# Fitting a helical minibinder to a DUF4892 protein

How can a small binder cover nonpolar side chains while satisfying the polar groups scattered among them? That is the problem posed by this site on a DUF4892 domain-containing protein from Gammaproteobacteria, where helices and loops mix leucine, proline and phenylalanine with threonine, glutamine and acidic residues. All structures and binding outcomes here are computer predictions, not measurements.

Target sequence: MRSSAGGVHWSLLAVLLLMTLQARAEPPHTLLETLDASPHMQQVSHSSDAVIEHEIGLGAMQKIRGSWRFKGSERVTGERVRYTWQVRDGFTSNEVLDGLEAQLNSEGVLFACEGRSCGQGVQWANRVFGERVLYGRDDLQRYRVYDLADADQSYRLVLFSSARTADRQYLHAELYRIVTP

Starting binder: MIPSPEALVELALLERLLAAAAYGPSPRFRRFNYDLAQALARVIRRKFGAEAEPEIERQFREFGRQ

Computed backbone of the complex, before any changes:
């Protein structure tokens, strides 16, 4: 039995508003949790941490005046969840990335690059992500940054797929929940 | 029983994965997404239990391998 009367049950209205806000949050974590549960994805690493003024690349990784830099970037502060998976069973990392992107809003893309236009794969693996398994062929890499903001929360989803051989196919994902830019 | 708002969000993703499994551009893409849908269904059952089960079953009957 629901009790409701206009204006006199503020606590019920607040609960309903809070429930709808929680329910409307796109579950970016659910996408990653689902991938992590796939029989074709073997977890290599998974971690969560806080970041302060962390640089997210919005451009290719290049050596500029002797220093490795992104051609463009933004700095974020907040919470980060990281996953690195090996793609198994004959699937490629690019096929997995394609499938994931089919579930994302393409209007949220802040930056994308493919192949050699992203820069050197070894720099993405070692310098950017610190995950040696991501080392692969420069021509097979893909990098994506998505803005997944909704009304109440701001997110960045960073995706990097790499491949070296048929059995060395990897996907890296970082989900940032941004606290006040 | 009507699933909670939280369950409905995940059930919507399940439906999109099953559609990808039914209509995706290649057999490999369809197989990957079907197995991913099965993985998500297990996650949803673990989180939400009986409240989500009728909708999970309906979706697999409608979009999955029937």
């Amino acid at each position: 039995m629901r009790s409701s009367a206009g204006g006199v049950h503020w606590s019920l209205l607040a609960v309903l508003l809070l429930m709808t806000l929680q329910a409307r949050a796109e579950p970016p974590h659910t996408l990653l949790e689902t991938l992590d549960a796939s029989p074709h994805m073997q977890q290599v690493s998974h971690s969560s941490d806080a970041v302060i003024e962390h640089e997210i690349g919005l451009g290719a990784m290049q050596k500029i005046r002797g220093s490795w830099r992104f051609k463009g970037s933004e700095r974020v502060t907040g919470e980060r969840v990281r996953y690195t998976w090996q793609v198994r069973d004959g699937f490629t990392s690019n096929e997995v990335l394609d499938g994931l992107e089919a579930q994302l809003n393409s209007e949220g893309v802040l930056f994308a690059c493919e192949g050699r236009s992203c820069g050197q794969g070894v720099q993405w693996a070692n310098r950017v992500f610190g995950e040696r398994v991501l080392y692969g062929r420069d021509d097979l890499q893909r990098y994506r940054v998505y803005d997944l903001a909704d009304a109440d929360q701001s997110y960045r989803l960073v995706l990097f797929s790499s491949a070296r051989t048929a059995d060395r196919q990897y996907l890296h994902a970082e989900l940032y929940r941004i606290v006040t830019p | 029983m009507i699933p909670s708002p939280e369950a409905l969000v995940e059930l919507a993703l399940l439906e999109r994965l099953l559609a990808a499994a039914a209509y995706g551009p290649s057999p490999r893409f369809r197989r990957f997404n079907y197995d991913l849908a099965q993985a998500l269904a297990r996650v949803i059952r673990r989180k939400f239990g009986a409240e989500a089960e009728p909708e999970i079953e309906r979706q697999f009957r409608e979009f999955g391998r029937q």

Each mutant carries replacements in the binder and is compared with the current lead, initially the starting design.

## Helix 2 and the target loops

What happens with Asp35Leu and Lys47Asn?

Prediction: Computed binding goes down sharply. Leucine still touches target His40 but cannot keep aspartate's hydrogen bond to it, while asparagine gives up the salt bridge to target Glu33. The binder also shifts, and either polar loss could contribute.

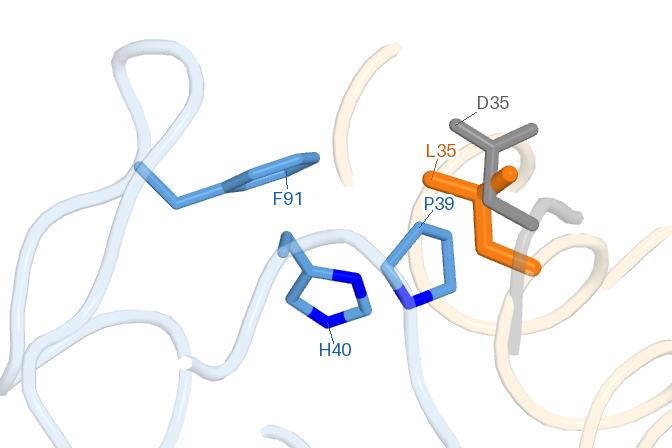
Asp35Leu near target Pro39, His40 and Phe91, with the old side chain gray, the new one orange and target residues blue. These views use one predicted model apiece and draw its polar contacts as dashes; only those that persist from model to model count as bonds in the text.

How does Glu6Phe with Phe29Gln fare?

Prediction: The pair is expected to be harmless. On helix 1, Phe6 settles against target Gln22 and Ala23, while on helix 2, Gln29 loses contact with target Gly99. Gain and loss may cancel, or both may matter little.

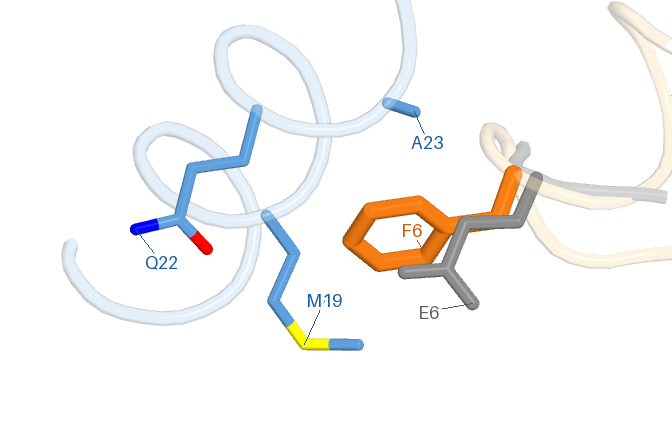
Glu6Phe beside target Met19, Gln22 and Ala23.

What follows from Arg28Trp and Ala39Leu?

Prediction: They are expected to hurt greatly, and no reliable binding arrangement emerges. In the current lead, Arg28 hydrogen-bonds to the target's Gly90 backbone, lies against its Phe91 and pairs with its Glu95. Tryptophan lacks that charge, and leucine may crowd target Ala37.

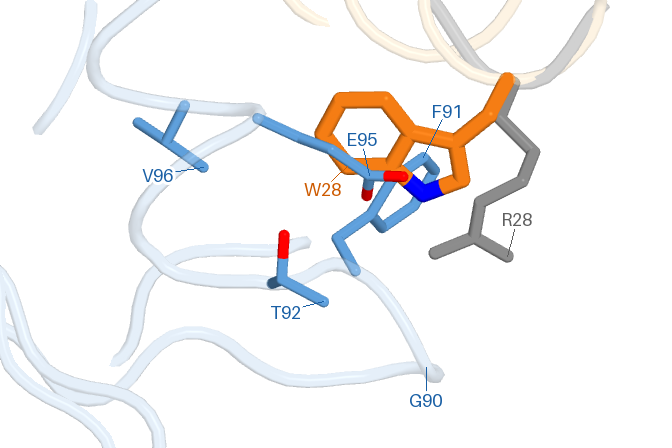
Arg28Trp overlaid on the earlier pose, near target Gly90, Phe91 and Glu95.

What about Ala39Phe with Arg42Ala?

Prediction: Predicted affinity falls steeply, and the binder's placement becomes uncertain. A ring may not fit where Ala39 meets target Ala37, and alanine cannot reproduce Arg42's hydrogen bond to that target residue's backbone.

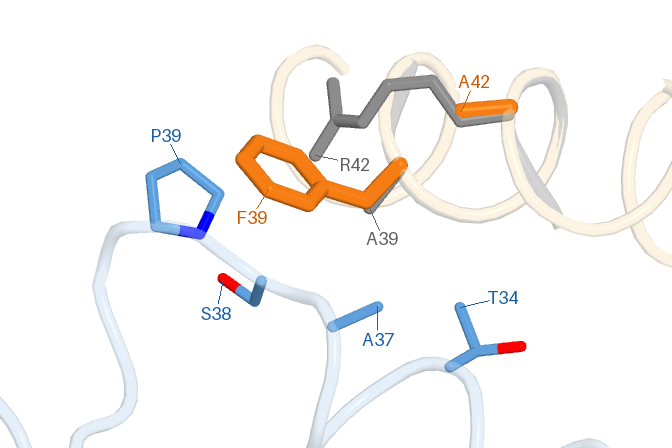
Ala39Phe and Arg42Ala overlaid on the earlier pose, near target Ala37, Ser38 and Pro39.

What do Arg28Tyr and Phe32Lys do?

Prediction: They are predicted to impair binding severely, leaving no dependable pose. Tyrosine cannot form arginine's salt bridge, and lysine brings a charge where Phe32 nestles among target His40, Met41, Phe91 and Val96. Burying that charge would probably be costly.

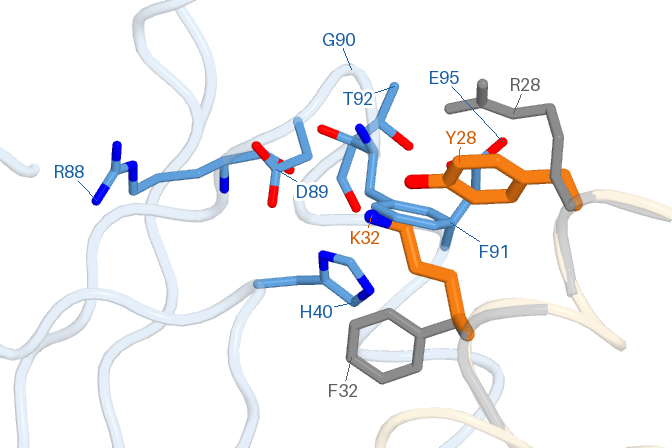
Phe32Lys and Arg28Tyr overlaid on the earlier pose, near target His40, Phe91 and Glu95.

How do Phe29Leu and Phe32Val compare?

Prediction: Computed binding goes down. Leu29 no longer reaches target Gly99, and Val32 keeps only target Phe91 of the ring's former partners. New contacts elsewhere apparently fail to make up for the lost packing.

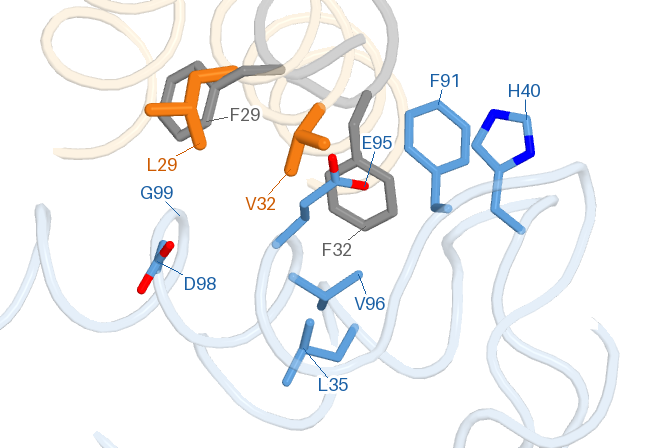
Phe32Val and Phe29Leu near target His40, Phe91, Val96 and Gly99.

## Around target Thr30 and Gln103

What comes of Val9Ala with Asn33Gln?

Prediction: The pair is predicted to improve binding and becomes the current lead. Asn33 has no stable partner, but glutamine, one carbon longer, hydrogen-bonds to target Gln103 and the backbone of target Gly99. This plausibly outweighs lost contacts between position 9 and target Pro27, and between binder Leu13 and Arg16 and target Gln103, although neither replacement is tested alone.

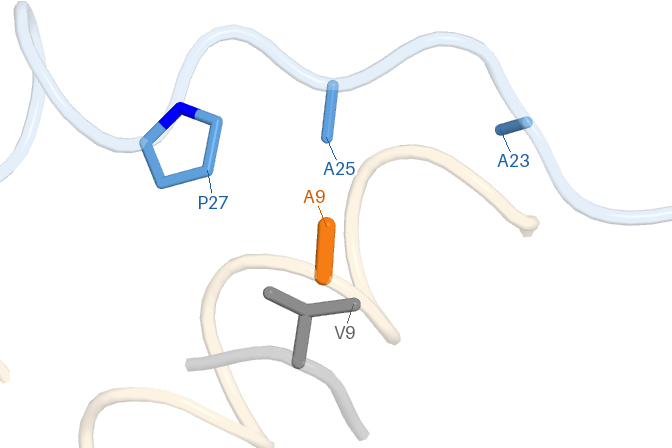
Val9Ala beside target Ala23, Ala25 and Pro27.

What is the effect of Glu10Asp and Leu40Ala?

Prediction: Predicted affinity rises, and both replacements join the current lead. Asp10 keeps the hydrogen bond to target Thr30, and Ala40 still meets target Thr34. Shorter side chains may allow a closer fit, since binder Leu13 now reaches target Thr30 and binder Val43 meets target Glu33, though Lys47 loses its salt bridge.

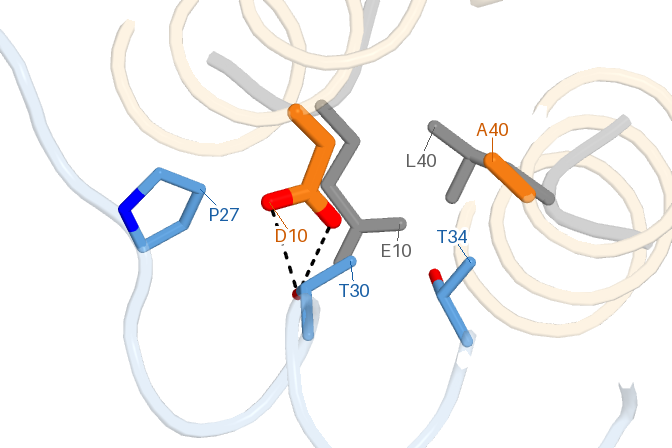
Glu10Asp and Leu40Ala near target Pro27, Thr30 and Thr34.

Where do Leu13Met and Val43Ala take the design?

Prediction: They are expected to hurt. Methionine trades target Pro27 for target Glu26 and Thr34, while Ala43 loses target Glu33. The binder moves and its Asp10 parts from target Thr30, which may account for the decline.

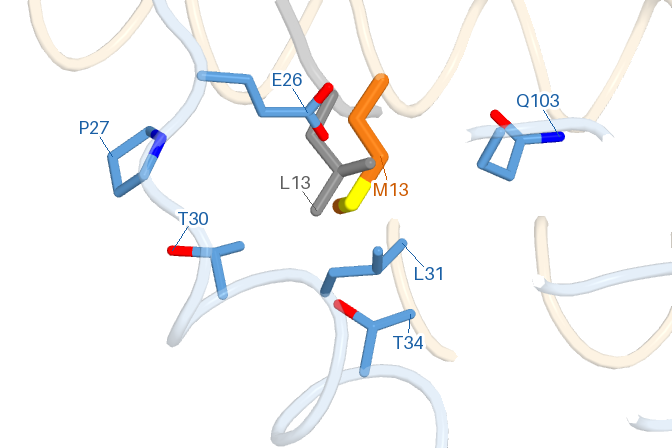
Leu13Met among target Glu26, Pro27, Thr30, Leu31 and Thr34.

What happens with Asp10Glu and Leu17Asn?

Prediction: Computed binding drops. Glu10 preserves the bond to target Thr30, but Asn17 only grazes target Gln103, where leucine rests. Binder Gln33 also loses its hydrogen bonds, suggesting that this whole patch is disturbed.

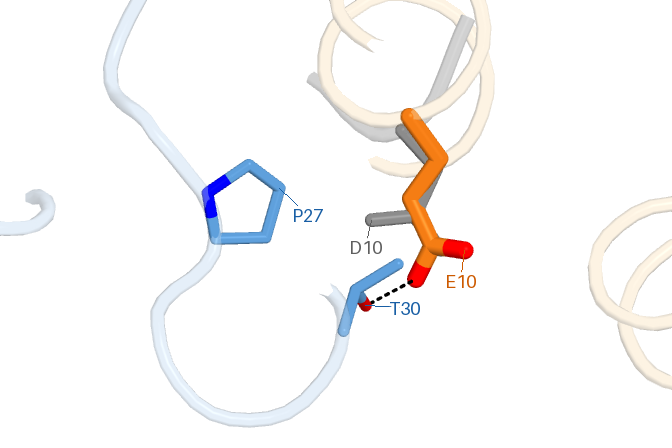
Asp10Glu beside target Pro27 and Thr30.

## The interface margins

How does Ala9Ser with Arg31His fare?

Prediction: The pair is predicted to be harmless, and the current lead stays. Position 9 remains at the fringe of target Ala25 and Pro27, and position 31 at the fringe of target His40, so there is probably little to lose.

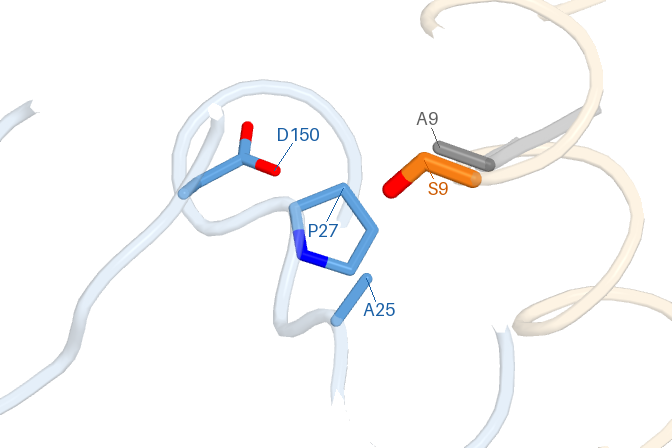
Ala9Ser near target Ala25, Pro27 and Asp150.

What do Leu17Phe and Phe48His change?

Prediction: Predicted affinity holds about level, and neither is kept. Phe17 retains target Gln103 and adds target Leu31 and Thr34, while position 48 stays off the interface. The contacts do not explain why broader packing brings no gain.

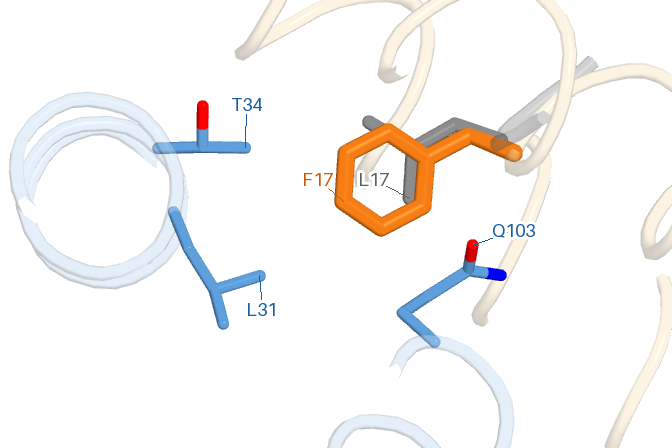
Leu17Phe beside target Leu31, Thr34 and Gln103.

What about Leu8Met and Phe29Tyr?

Prediction: Computed binding is essentially unchanged, so the current lead stands. Position 8 has no lasting target contact either way. Tyr29 keeps target Gly99 but loses target Ala102, and binder Gln33 releases target Gln103, apparently at little cost.

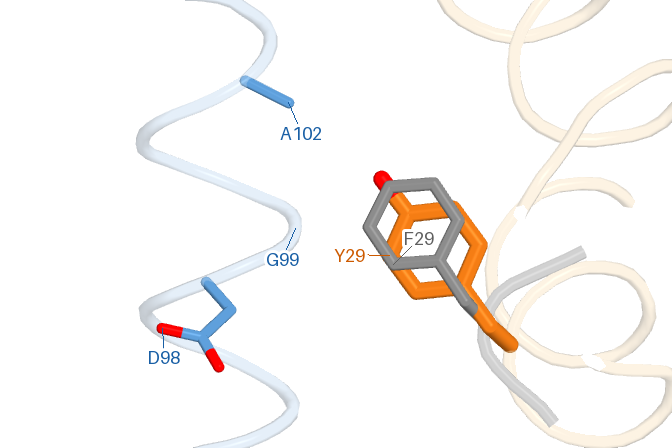
Phe29Tyr near target Asp98, Gly99 and Ala102.

## The face formed by both helices

What results from Leu13Arg and Arg28Tyr?

Prediction: The pair is predicted to be very harmful. Arg13 places a charge beside nonpolar target Leu31. Tyr28 loses the bonds to target Gly90 and Glu95, and binder Gln33 loses its own hydrogen bonds. Either replacement could be responsible.

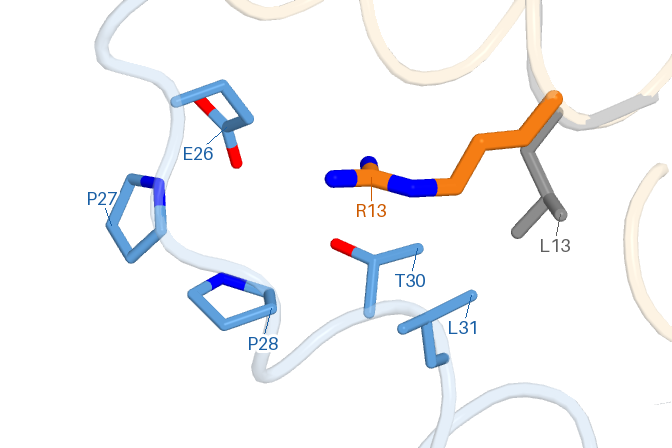
Leu13Arg near target Glu26, Thr30 and Leu31, with the old binder overlaid on the new pose.

How do Ala40Leu and Lys47Gly behave?

Prediction: Computed binding goes down steeply. Leu40 still meets target Thr34, but binder Leu13 loses target Pro27 and Thr30, as though the added bulk props the surfaces apart. Glycine removes the hydrogen bond Lys47 now makes to target Thr30 and may also loosen the helix.

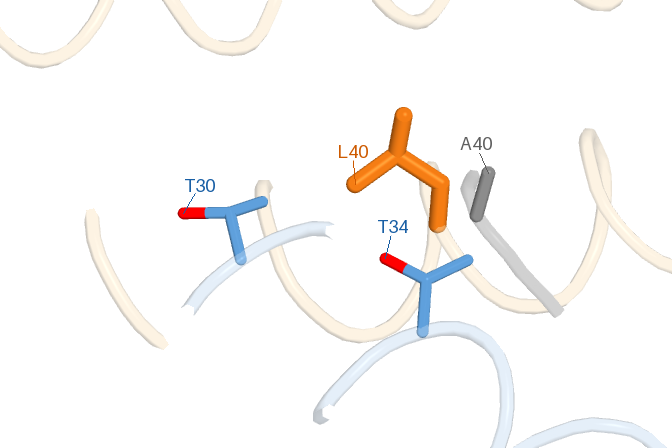
Ala40Leu beside target Thr30 and Thr34.

What follows from Arg16Gln and Phe32Pro?

Prediction: Predicted affinity scarcely moves, and neither is adopted. Where arginine only skims the target, Gln16 hydrogen-bonds to target Gln103 and the backbone of target Ala25. Pro32 keeps only target Phe91, and proline usually strains a helix, so the new bonds may be offsetting a loss.

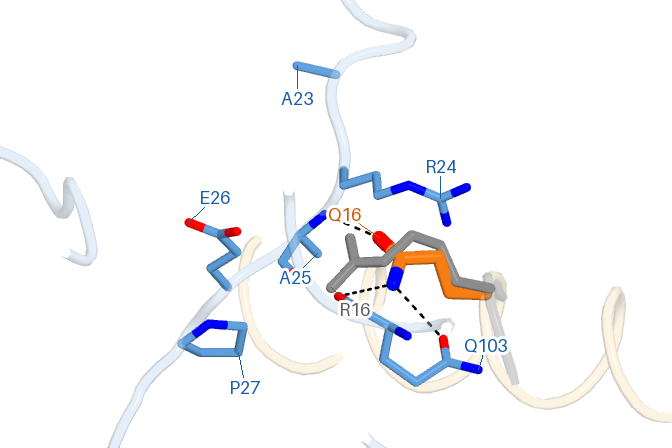
Arg16Gln near target Arg24, Ala25 and Gln103.

What comes of Asp10Glu with Leu13Trp?

Prediction: The pair is predicted to impair binding. Both positions keep their partners, with Glu10 adding target Pro27 and Trp13 adding target Thr34. However, binder Gln33 loses its bond to target Gln103. That loss is tolerated in another mutant, so the contacts leave the decline unexplained.

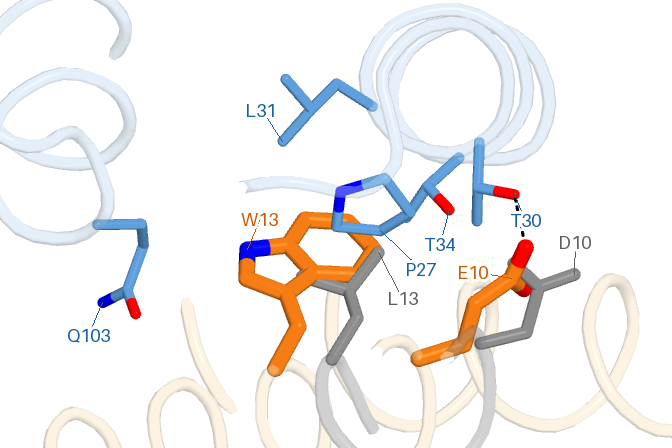
Leu13Trp and Asp10Glu near target Pro27, Thr30, Leu31 and Thr34.

How does Leu13Phe with Leu17Ile compare?

Prediction: The replacements are expected to be harmless, and the current lead remains. Phe13 keeps leucine's partners and adds target Thr34 and Gln103, while Ile17 maintains contact with target Gln103. A ring evidently can fit here without an overall benefit.

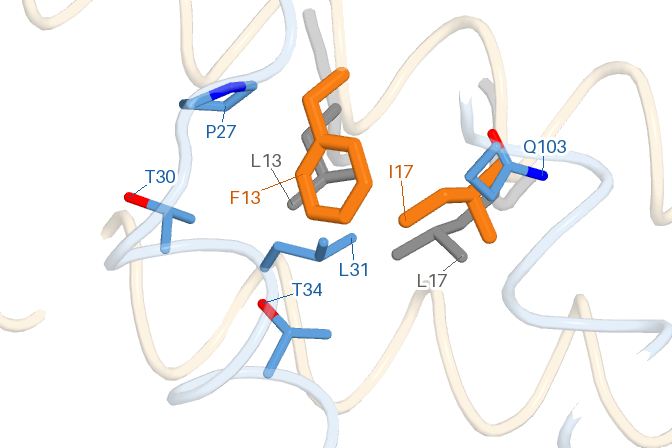
Leu13Phe and Leu17Ile near target Pro27, Leu31, Thr34 and Gln103.

## The whole interface

The best design carries Val9Ala, Glu10Asp, Asn33Gln and Leu40Ala, and is predicted to bind far better than the start.

Final binder: MIPSPEALADLALLERLLAAAAYGPSPRFRRFQYDLAQAAARVIRRKFGAEAEPEIERQFREFGRQ

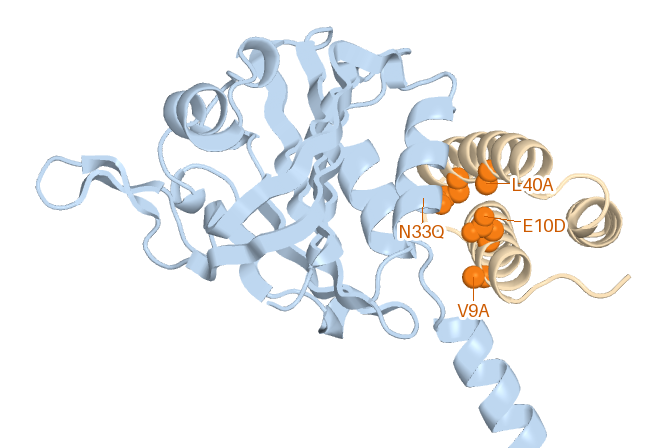
The final complex, with the target pale blue, the binder pale orange and side chains that differ from the start as orange spheres.

Because replacements come in pairs, the preferences of single positions are inferences. On binder helix 2, the predictions favor well-placed polar groups: Arg28 for target Gly90 and Glu95, Gln33 for target Gly99 and Gln103, Asp35 for target His40, Arg42 for the backbone of target Ala37, and Lys47 for target Thr30. Between these, binder Phe32, Leu36 and Val43 supply nonpolar packing, with small alanines favored at 39 and 40.

On binder helix 1, they favor a short acid at 10 facing target Thr30, and leucine or a comparable nonpolar side chain at 13 and 17, facing target Leu31 and Gln103. Binder positions 9, 29 and 31 appear more permissive.

The predictions argue against removing the binder's Arg28 or Lys47, enlarging 39 or 40, placing a charge at 13 or 32, or shrinking 32 without compensation elsewhere. Added bulk does not reliably raise computed binding, and this target seems best served by side chains just long enough to reach their partners.